# Antibody Fv variants against an actinomycete carrier domain

The target was a carrier domain-containing protein from Actinomycetes, or possibly one domain of it. The site comprised a helix near the N-terminus, the loop and helix that follow it, and patches farther along the chain.

Target sequence: MTAAMSRDTAETTVRTALRGFAPESYLRAVSEDDSLRATLELDSIDYLTFIERLSAARGARIEEDDYPRLATIRSCVDFLTER

Starting Fv: VH: EVQLVQSGAEVKKPGASVKVSCKASGYSFSTSNFHWVRQAPGQGLEWIGYIDLILGFPTYARKFQGRVTMTADTSTSTVYMELSSLRSEDTAVYYCAREPEELRGVIAYWGQGTLVTVSS VL: DVQVTQSPSSLSASVGDRVTITCRSSQSYYKPKFKNTASWYLHKPGKAPQLLIYETSKLASGVPDRFSGSGSGTDFTLTISSLQPEDFATYYCQQEYKGLYTFGQGTKVEIK

Predicted starting complex, target first:
């Protein structure tokens, strides 16, 4: 079985992948259940950039059918740790 | 106690490259970001970029895009900055600095600096 | 990249003086709901820079409370309420915009 990411590592990865879309102080305050797109007002290009960063970190492409699962920090962590 | 130890001074000719190392001691290496900042003689601090060790993805200031490469070796807890196509105006003290996980977005801890001199 | 301009470029002051340094960004940050911040550093020749203030007003560990920071929008201020002999140095503000970091040109605080 390919090594799965721990939840702590996954959360750090997700928060790191959001870097640059908002001030760091605001990013630290994002709740794990907040909608990322709404809270950070990400446009489609920003969101795809975020997805590409997650894909690089997990070592595998994220398929478009999975994008709806990547709406919050919590759901991104759940997705990254399932592998 | 010094937590970031940089490699020693370098003298280079125009057109060469330089690779400066920065060894981090202690904890949380893989969850930190590492910045590089330089100061040329008589000038202020100039941000060069940082590398994110989680993603391994560097971000560079526009001025240095195409000439700088930042890398890391987790087995030795060392980050590197390589600057190519050196010119005399690249003469400066080069600092590495750590952005710790607990202070995301904050360049908190600095190395001692590495003098790079570019002269004919 | 954002341009960051400090004022003044230098100043002369005596021990005990109140010193104020300002920092201005050339661009609007992010959406209106995001609050821009600044960090402040002290730098002496031959030494590494030292963080004083982060997130506009938070003191870094070990920094005396005579240092304070304030500001919003594009304008930020570092204040030293009563200058001490060890405070003669060059001060830099630093701002971040979309993951890019920029230092101001510096303010040299010299003894009068």
């Amino acid at each position: 079985m390919t090594a799965a990411m721990s939840r702590d590592t996954a959360e750090t990865t997700v928060r790191t992948a959001l870097r640059g879309f908002a001030p760091e102080s605001y990013l630290r305050a994002v709740s794990e259940d907040d909608s990322l797109r709404a809270t950070l007002e990400l446009d489609s290009i920003d969101y795809l950039t975020f997805i590409e960063r997650l894909s690089a970190a997990r070592g595998a492409r994220i398929e478009e059918d999975d994008y709806p699962r990547l709406a919050t920090i919590r759901s991104c962590v759940d997705f990254l740790t399932e592998r | 106690e010094v937590q970031l130890v940089q490699s020693g001074a370098e003298v280079k000719k125009p057109g060469a490259s330089v690779k400066v190392s920065c060894k981090a001691s202690g904890y949380s290496f893989s969850t930190s970001n590492f910045h590089w900042v330089r100061q040329a003689p008589g000038q202020g601090l100039e941000w060069i970029g940082y590398i994110d060790l989680i993603l391994g993805f560097p971000t560079y200031a526009r001025k240095f895009q195409g000439r700088v490469t930042m890398t890391a070796d987790t087995s030795t807890s060392t980050v590197y900055m390589e600057l190519s196509s050196l010119r005399s105006e690249d003469t400066a003290v080069y600092y590495c600095a750590r952005e710790p996980e607990e202070l995301r977005g904050v360049i908190a801890y600095w190395g001692q600096g590495t003098l790079v001199t570019v002269s004919s | 990249d954002v341009q960051v301009t400090q004022s003044p470029s230098s100043l002369s002051a005596s021990v005990g003086d109140r010193v104020t340094i300002t920092c201005r960004s050339s661009q609007s940050y992010y959406k209106p709901k995001f609050k821009n911040t600044a960090s402040w550093y002290l730098h002496k020749p031959g030494k590494a820079p030292q963080l004083l203030i982060y997130e506009t007003s938070k003191l870094a560990s070990g920094v005396p409370d005579r240092f304070s920071g304030s500001g919003s929008g594009t304008d930020f201020t570092l204040t030293i309420s009563s200058l001490q002999p060890e405070d003669f140095a060059t001060y830099y503000c630093q701002q971040e915009y979309k993951g890019l970091y920029t230092f101001g040109q510096g303010t040299k605080v010299e003894i009068k």

Structures and outcomes alike came from computational prediction, and none was confirmed by experiment. Numbering is sequential along each chain. Binder residues are marked VH or VL, and unmarked ones belong to the target.

## VH glutamate 99 to lysine

VH Glu99 in CDR-H3 formed a salt bridge with Arg19, close to the like-charged Glu24. Benchmarked against the starting design, the lysine variant ranked lower for predicted binding and was dropped. It could not be placed reliably, but a positive charge facing Arg19 probably turned attraction into repulsion.

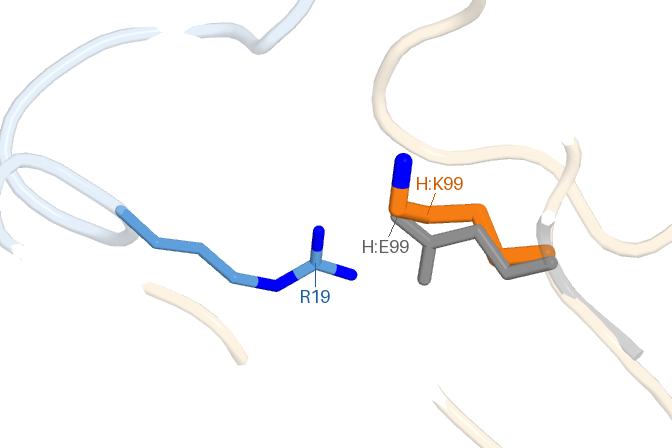
VH glutamate 99 to lysine overlaid on the earlier pose, with the old side chain gray, the new one orange and target Arg19 blue. Only one of the repeated predictions is pictured each time, with dashes for its possible hydrogen bonds; the text counts only contacts that most of the models share.

## VH arginine 104 to proline

VH Arg104 in CDR-H3 hydrogen-bonded to Thr16 and made a backbone hydrogen bond with Arg28. Proline improved predicted binding, and the variant became the running best.

Proline kept the backbone bond and packed against Arg28, although hydrogen bonds from VH Tyr50 to Arg19 and VH Glu101 to Thr12 disappeared. Removing a long, positive side chain from an arginine-rich surface may have been the benefit.

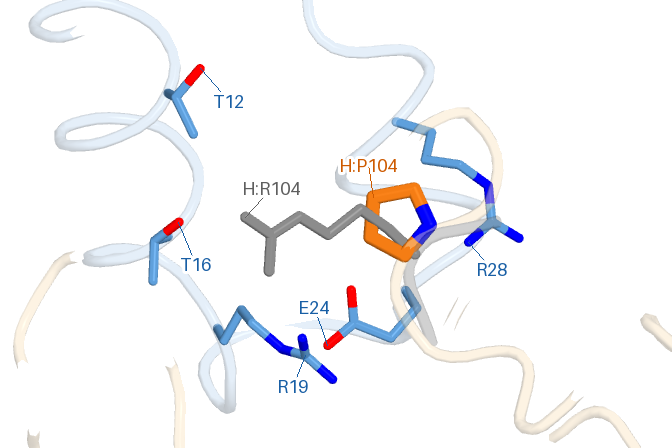
VH arginine 104 to proline, with target Thr16, Glu24 and Arg28.

## VH leucine 55 to tryptophan

VH Leu55 in CDR-H2 rested against Thr16, Ala17, Arg53 and Ala57. After the substitution to tryptophan, predicted affinity was far lower, so leucine stayed. No dependable pose emerged, leaving the bulk of the indole as only a possible cause.

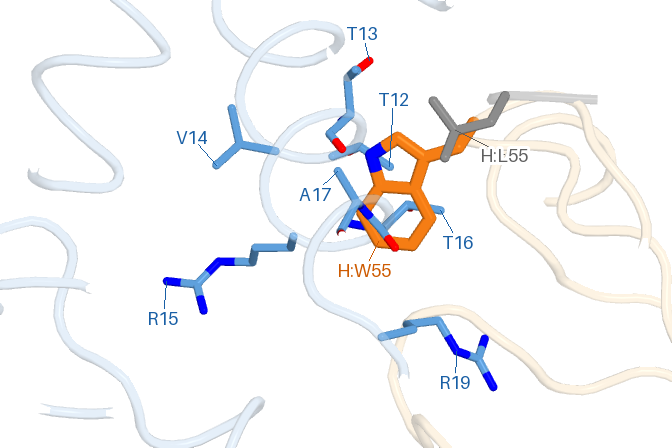
VH leucine 55 to tryptophan overlaid on the earlier pose, with target Thr13, Thr16 and Ala17.

## VL lysine 98 to proline

VL Lys98 in CDR-L3 only grazed Gly20. Modeling suggested that with proline the binder retained about the same affinity, and the substitution was not kept.

Proline made equally little contact. Elsewhere, VL Lys33 and VL Lys35 gained backbone hydrogen bonds with Tyr26, and VL Glu96 bonded to the Glu24 backbone. Loss of the salt bridge from VL Lys33 to Glu41 may have offset these gains.

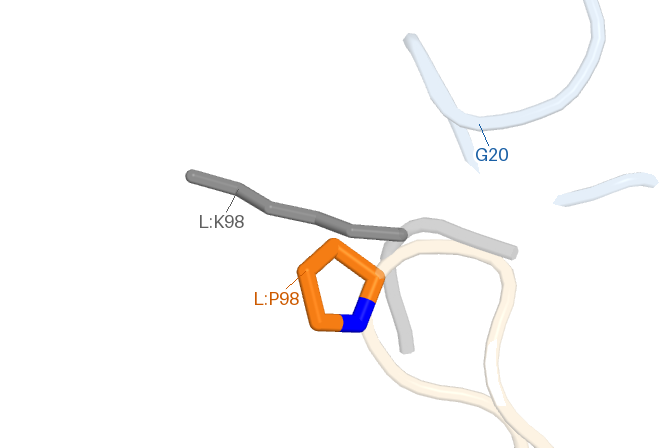
VL lysine 98 to proline, with target Gly20.

## VL glutamate 96 to methionine

VL Glu96 in CDR-L3 sat near another negative charge, Glu24. In the methionine variant, the binder's predicted hold was far weaker, and glutamate stayed. The complex was too uncertain to show why, but the carboxylate's polar interactions may have outweighed any repulsion.

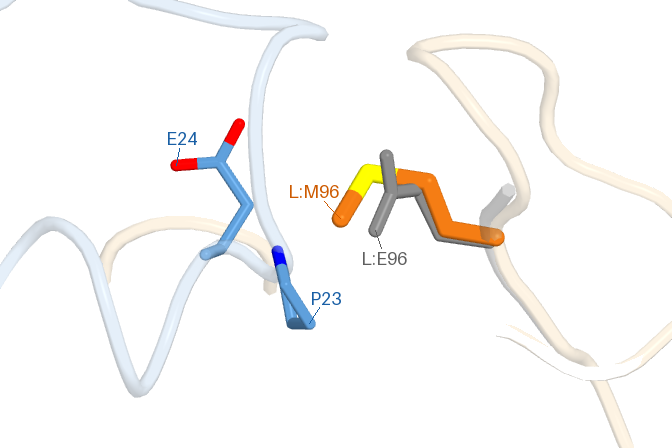
VL glutamate 96 to methionine overlaid on the earlier pose, with target Pro23 and Glu24.

## VL lysine 98 to methionine

VL Lys98, still just brushing Gly20, was next replaced by methionine. This variant ranked higher for predicted binding than the running best and took its place.

Methionine packed against Phe21, while VL Glu96 settled against Glu24 and hydrogen-bonded to its backbone. Proline had also removed the charge and allowed that bond without benefit, so the gain probably came from a flexible, nonpolar side chain reaching Phe21.

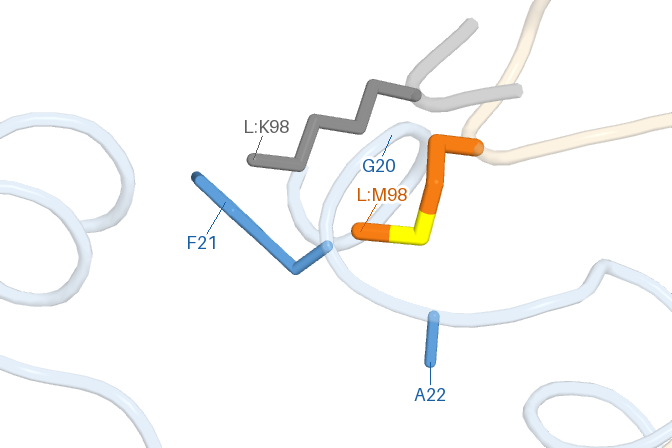
VL lysine 98 to methionine, with target Gly20, Phe21 and Ala22.

## VH aspartate 52 to proline and VL glycine 99 to aspartate

VH Asp52 in CDR-H2 lay against Thr16, and VL Gly99 in CDR-L3 scarcely reached Gly20. Together, the two substitutions greatly improved predicted binding, and both were carried forward.

VH Pro52 still met Thr16, now joined by VH Ile54, while VH Leu55 lost contact with Arg53. VL Asp99 lay against Arg19 and Gly20 and formed a salt bridge with Arg19. It also approached Glu24, whose charge was no longer close to VL Glu96. Either a better-seated CDR-H2 or the new CDR-L3 contacts could explain the gain, as neither substitution was made alone.

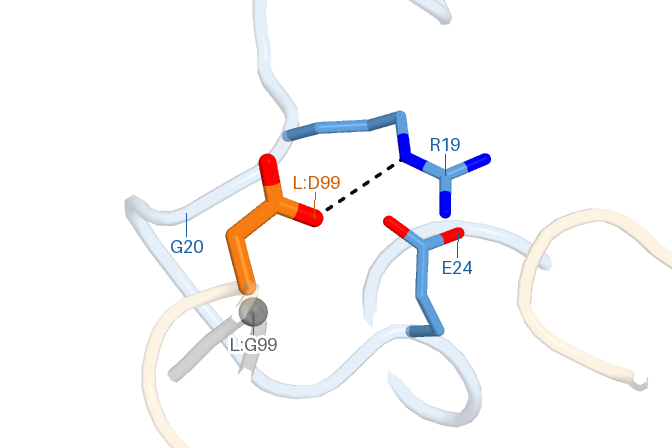
VL glycine 99 to aspartate, with target Arg19, Gly20 and Glu24.

## VH proline 104 to arginine and VL aspartate 99 to glycine

This variant restored two starting residues where VH Pro104 had engaged Arg28 and VL Asp99 had engaged Arg19 and Gly20. After the double substitution, predicted affinity was far lower, and the running best stood.

VH Arg104 kept the backbone bond with Arg28 but pressed against the like-charged Arg15. VL Gly99 offered no salt bridge and only skimmed Glu24, and CDR-L1 lost some contact with Leu40 and Glu41. Poorer charge matching plausibly contributed, though the loss could not be divided between the positions.

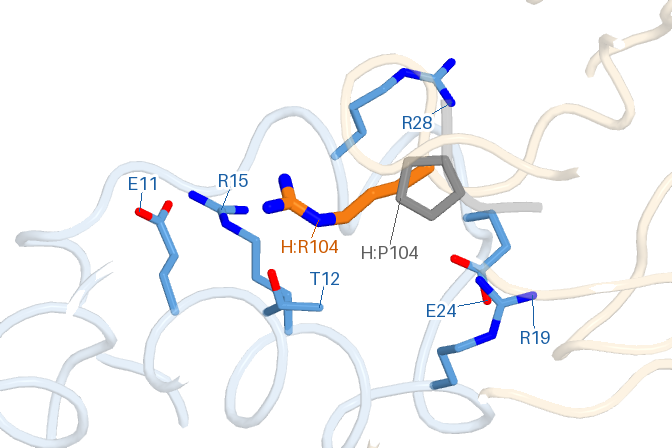
VH proline 104 to arginine, with target Arg15, Arg19 and Arg28.

## VL phenylalanine 34 to histidine and VL glutamate 96 to aspartate

VL Phe34 in CDR-L1 nestled among Ala22, Pro23, Tyr26 and Leu40, and VL Glu96 hydrogen-bonded to the Glu24 backbone. Modeling suggested that the two substitutions cost much affinity, and neither was kept.

Histidine retained the packing except for Leu40, while aspartate made only glancing contact with Pro23 and Glu24. A smaller, more polar ring and an acid too short for the hydrogen bond could each have been responsible.

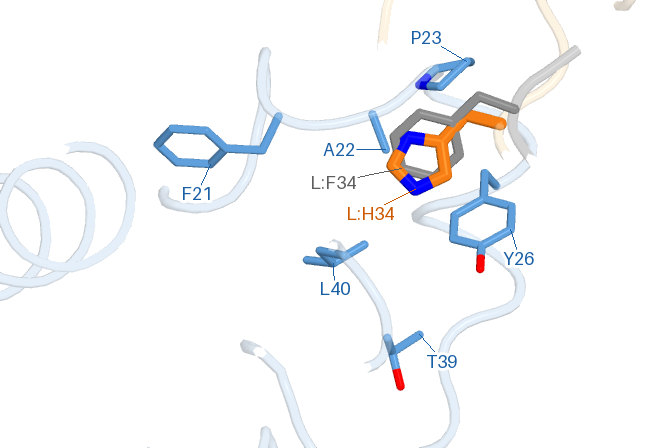
VL phenylalanine 34 to histidine, with target Ala22, Pro23, Tyr26 and Leu40.

## VL phenylalanine 34 to valine

Here VL Phe34 alone was replaced in that nonpolar patch. In the valine variant, the modeled hold on the target was far weaker, so phenylalanine stayed.

Valine reached only Pro23 and Tyr26. VL Lys31 and VL Lys33 also lost their hydrogen bonds to the backbones of Glu41 and Thr39, respectively. The large ring seemed both to fill the patch and to support the surrounding loop.

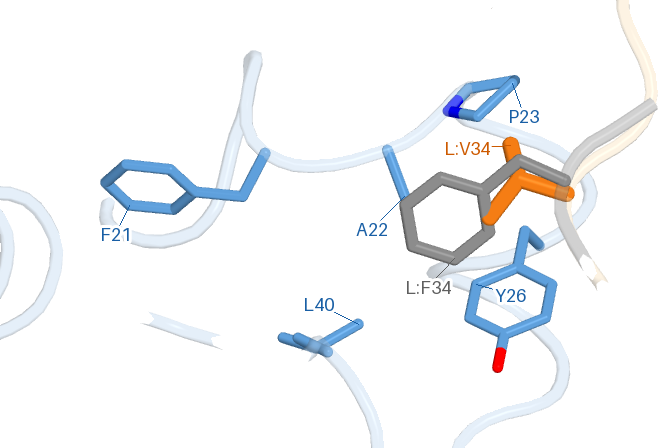
VL phenylalanine 34 to valine, with target Ala22, Pro23, Tyr26 and Leu40.

## VH proline 104 to serine

VH Pro104 met Arg28 through packing and a backbone hydrogen bond. Against the running best, the serine variant ranked about equally for predicted binding and was not adopted.

Serine kept the backbone bond and traded packing with Arg28 for packing and a hydrogen bond with Glu24. The position apparently suited a compact, uncharged residue without requiring proline's ring.

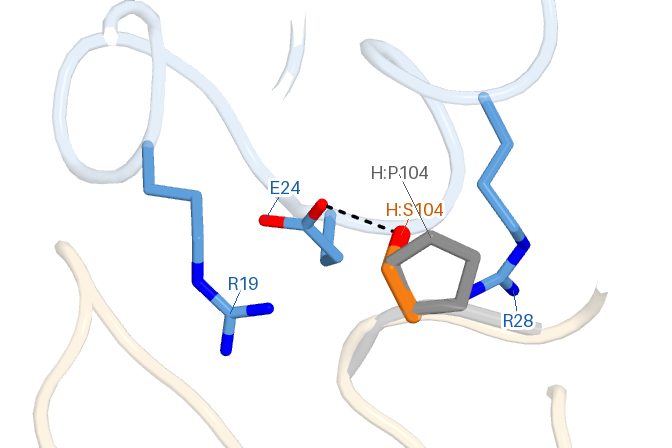
VH proline 104 to serine, with target Arg19, Glu24 and Arg28.

## VL tyrosine 29 to methionine

VL Tyr29 in CDR-L1 leaned on Pro23. Methionine impaired predicted binding and was discarded.

It found no consistent target contact, and VL Tyr30 instead packed against Phe21, Ala22 and Pro23. Contacts from VL Lys33 to Tyr26, VL Glu96 to Glu24 and VL Asp99 to Gly20 were lost. Aromatic rings pack well against proline, and this one may have helped position the VL loops.

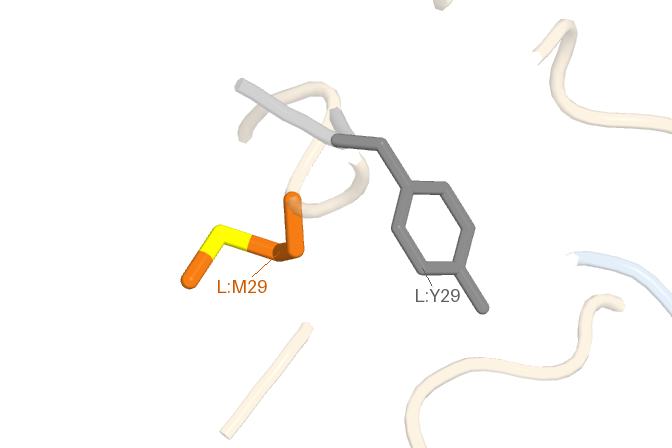
VL tyrosine 29 to methionine, with the old binder overlaid on the new pose and no target residue near enough to draw.

## VL aspartate 99 to serine

VL Asp99 paired with Arg19 and touched Gly20, but also sat near Glu24. After the substitution to serine, predicted affinity was about the same, and aspartate was retained.

Serine hydrogen-bonded to the Gly20 backbone. The salt bridge thus appeared replaceable, perhaps because the new bond and the removal of this charge near Glu24 compensated.

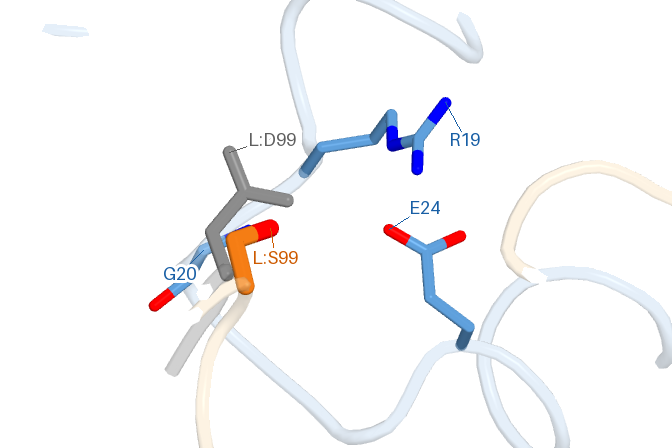
VL aspartate 99 to serine, with target Arg19, Gly20 and Glu24.

## VH asparagine 33 to tryptophan

VH Asn33 in CDR-H1 made marginal contact with Arg19. Modeling suggested that with tryptophan the binder lost a great deal of affinity, so asparagine stayed. Without a trustworthy pose, crowding of the residues around Arg19 remained only a guess.

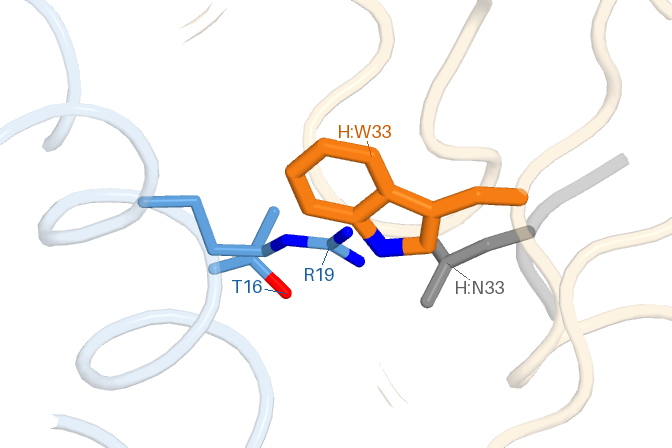
VH asparagine 33 to tryptophan, with target Thr16 and Arg19.

## VL phenylalanine 34 to isoleucine

VL Phe34, spanning Ala22, Pro23, Tyr26 and Leu40, was changed to isoleucine. The binder's predicted hold was far weaker, and the variant was set aside.

Isoleucine missed Leu40, VL Lys33 let go of Tyr26 and Thr39, and VL Glu96 lost its bond to Glu24. Histidine and valine had also missed Leu40, suggesting that reach and shape mattered along with hydrophobicity.

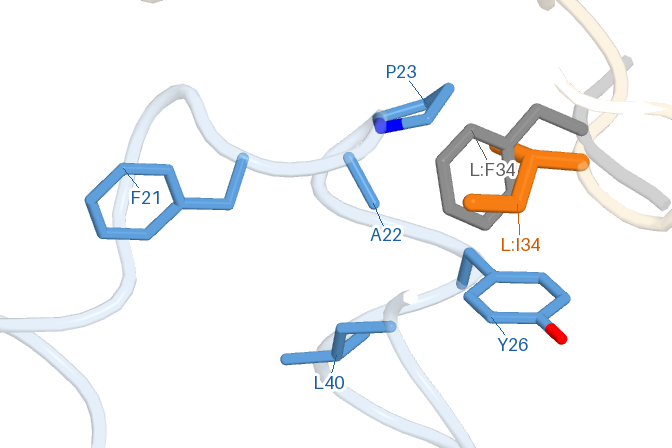
VL phenylalanine 34 to isoleucine, with target Ala22, Pro23, Tyr26 and Leu40.

## VH leucine 55 to tryptophan in the later background

In the running best, VH Leu55 now contacted only Thr16. Benchmarked against it, the tryptophan variant ranked far lower for predicted binding and was dropped.

Tryptophan touched Thr16, Ala17 and Arg53, so the contacts did not explain the loss. The same result in two backgrounds hinted that its bulk was hard to accommodate.

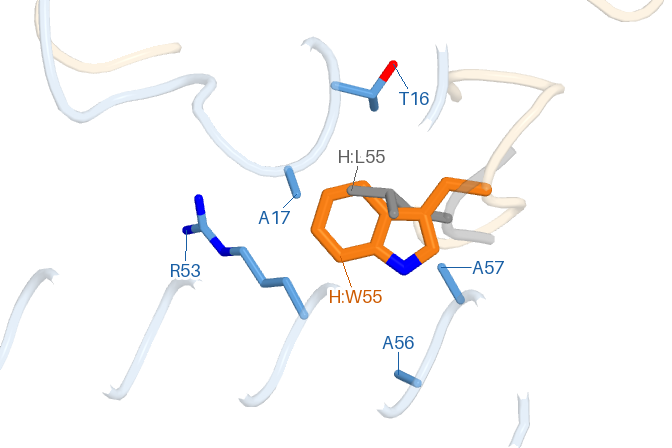
VH leucine 55 to tryptophan, with target Thr16, Ala17 and Arg53.

## VH isoleucine 54 to valine and VH phenylalanine 57 to tyrosine

In CDR-H2, VH Ile54 covered Thr12, Thr13 and Thr16, and VH Phe57 lay against Arg53. The paired substitutions hardly moved predicted binding and were not kept.

Valine covered the same threonines, while tyrosine only brushed Arg53 and Ala56. The conservative pair probably preserved enough of the packing along the helix.

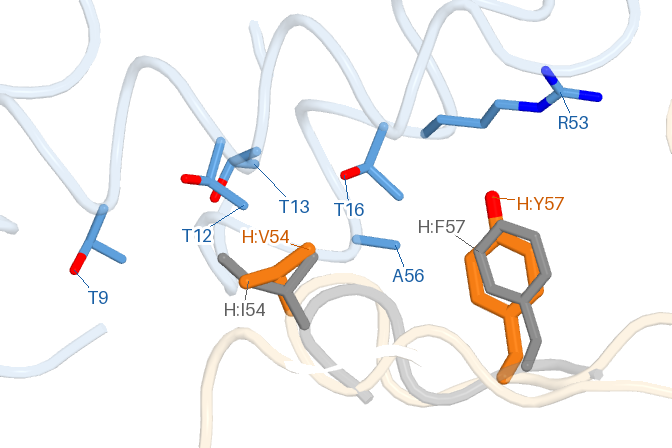
VH isoleucine 54 to valine and VH phenylalanine 57 to tyrosine, with target Thr12, Thr13, Thr16, Arg53 and Ala56.

## The overall best design

The best design ranked far above the start for predicted binding and had a confidently modeled interface. It carried VH aspartate 52 to proline, VH arginine 104 to proline, VL lysine 98 to methionine and VL glycine 99 to aspartate.

Final Fv: VH: EVQLVQSGAEVKKPGASVKVSCKASGYSFSTSNFHWVRQAPGQGLEWIGYIPLILGFPTYARKFQGRVTMTADTSTSTVYMELSSLRSEDTAVYYCAREPEELPGVIAYWGQGTLVTVSS VL: DVQVTQSPSSLSASVGDRVTITCRSSQSYYKPKFKNTASWYLHKPGKAPQLLIYETSKLASGVPDRFSGSGSGTDFTLTISSLQPEDFATYYCQQEYMDLYTFGQGTKVEIK

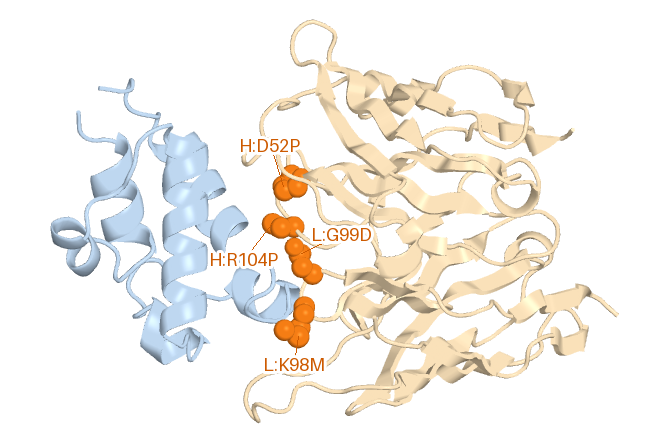
The final complex, with the target pale blue, the binder pale orange and side chains that differ from the start as orange spheres.

## What this target wants from a binder

The predictions favored acidic and polar partners around Arg19: salt bridges from VH Glu99 and VL Asp99, and hydrogen bonds from VH Tyr50 and VL Tyr101. Serine served about as well at VL 99. They also favored a compact, neutral residue at VH 104 beside Arg28, and glutamate at VL 96 to reach the Glu24 backbone.

On the nonpolar surface, they favored phenylalanine at VL 34 extending to Leu40, tyrosine at VL 29 against Pro23, and methionine at VL 98, although its Phe21 contact did not persist in the final model. Modest nonpolar side chains at VH 52, 54 and 55 suited the helix around Thr16. Salt bridges from VL Lys33 to Glu41 and VL Glu55 to Arg28 also formed part of the interface, but those positions were never varied.

The predictions argued against positive charge at VH 99 or VH 104, tryptophan at VH 33 or VH 55, methionine at VL 29 or VL 96, and smaller replacements for VL Phe34.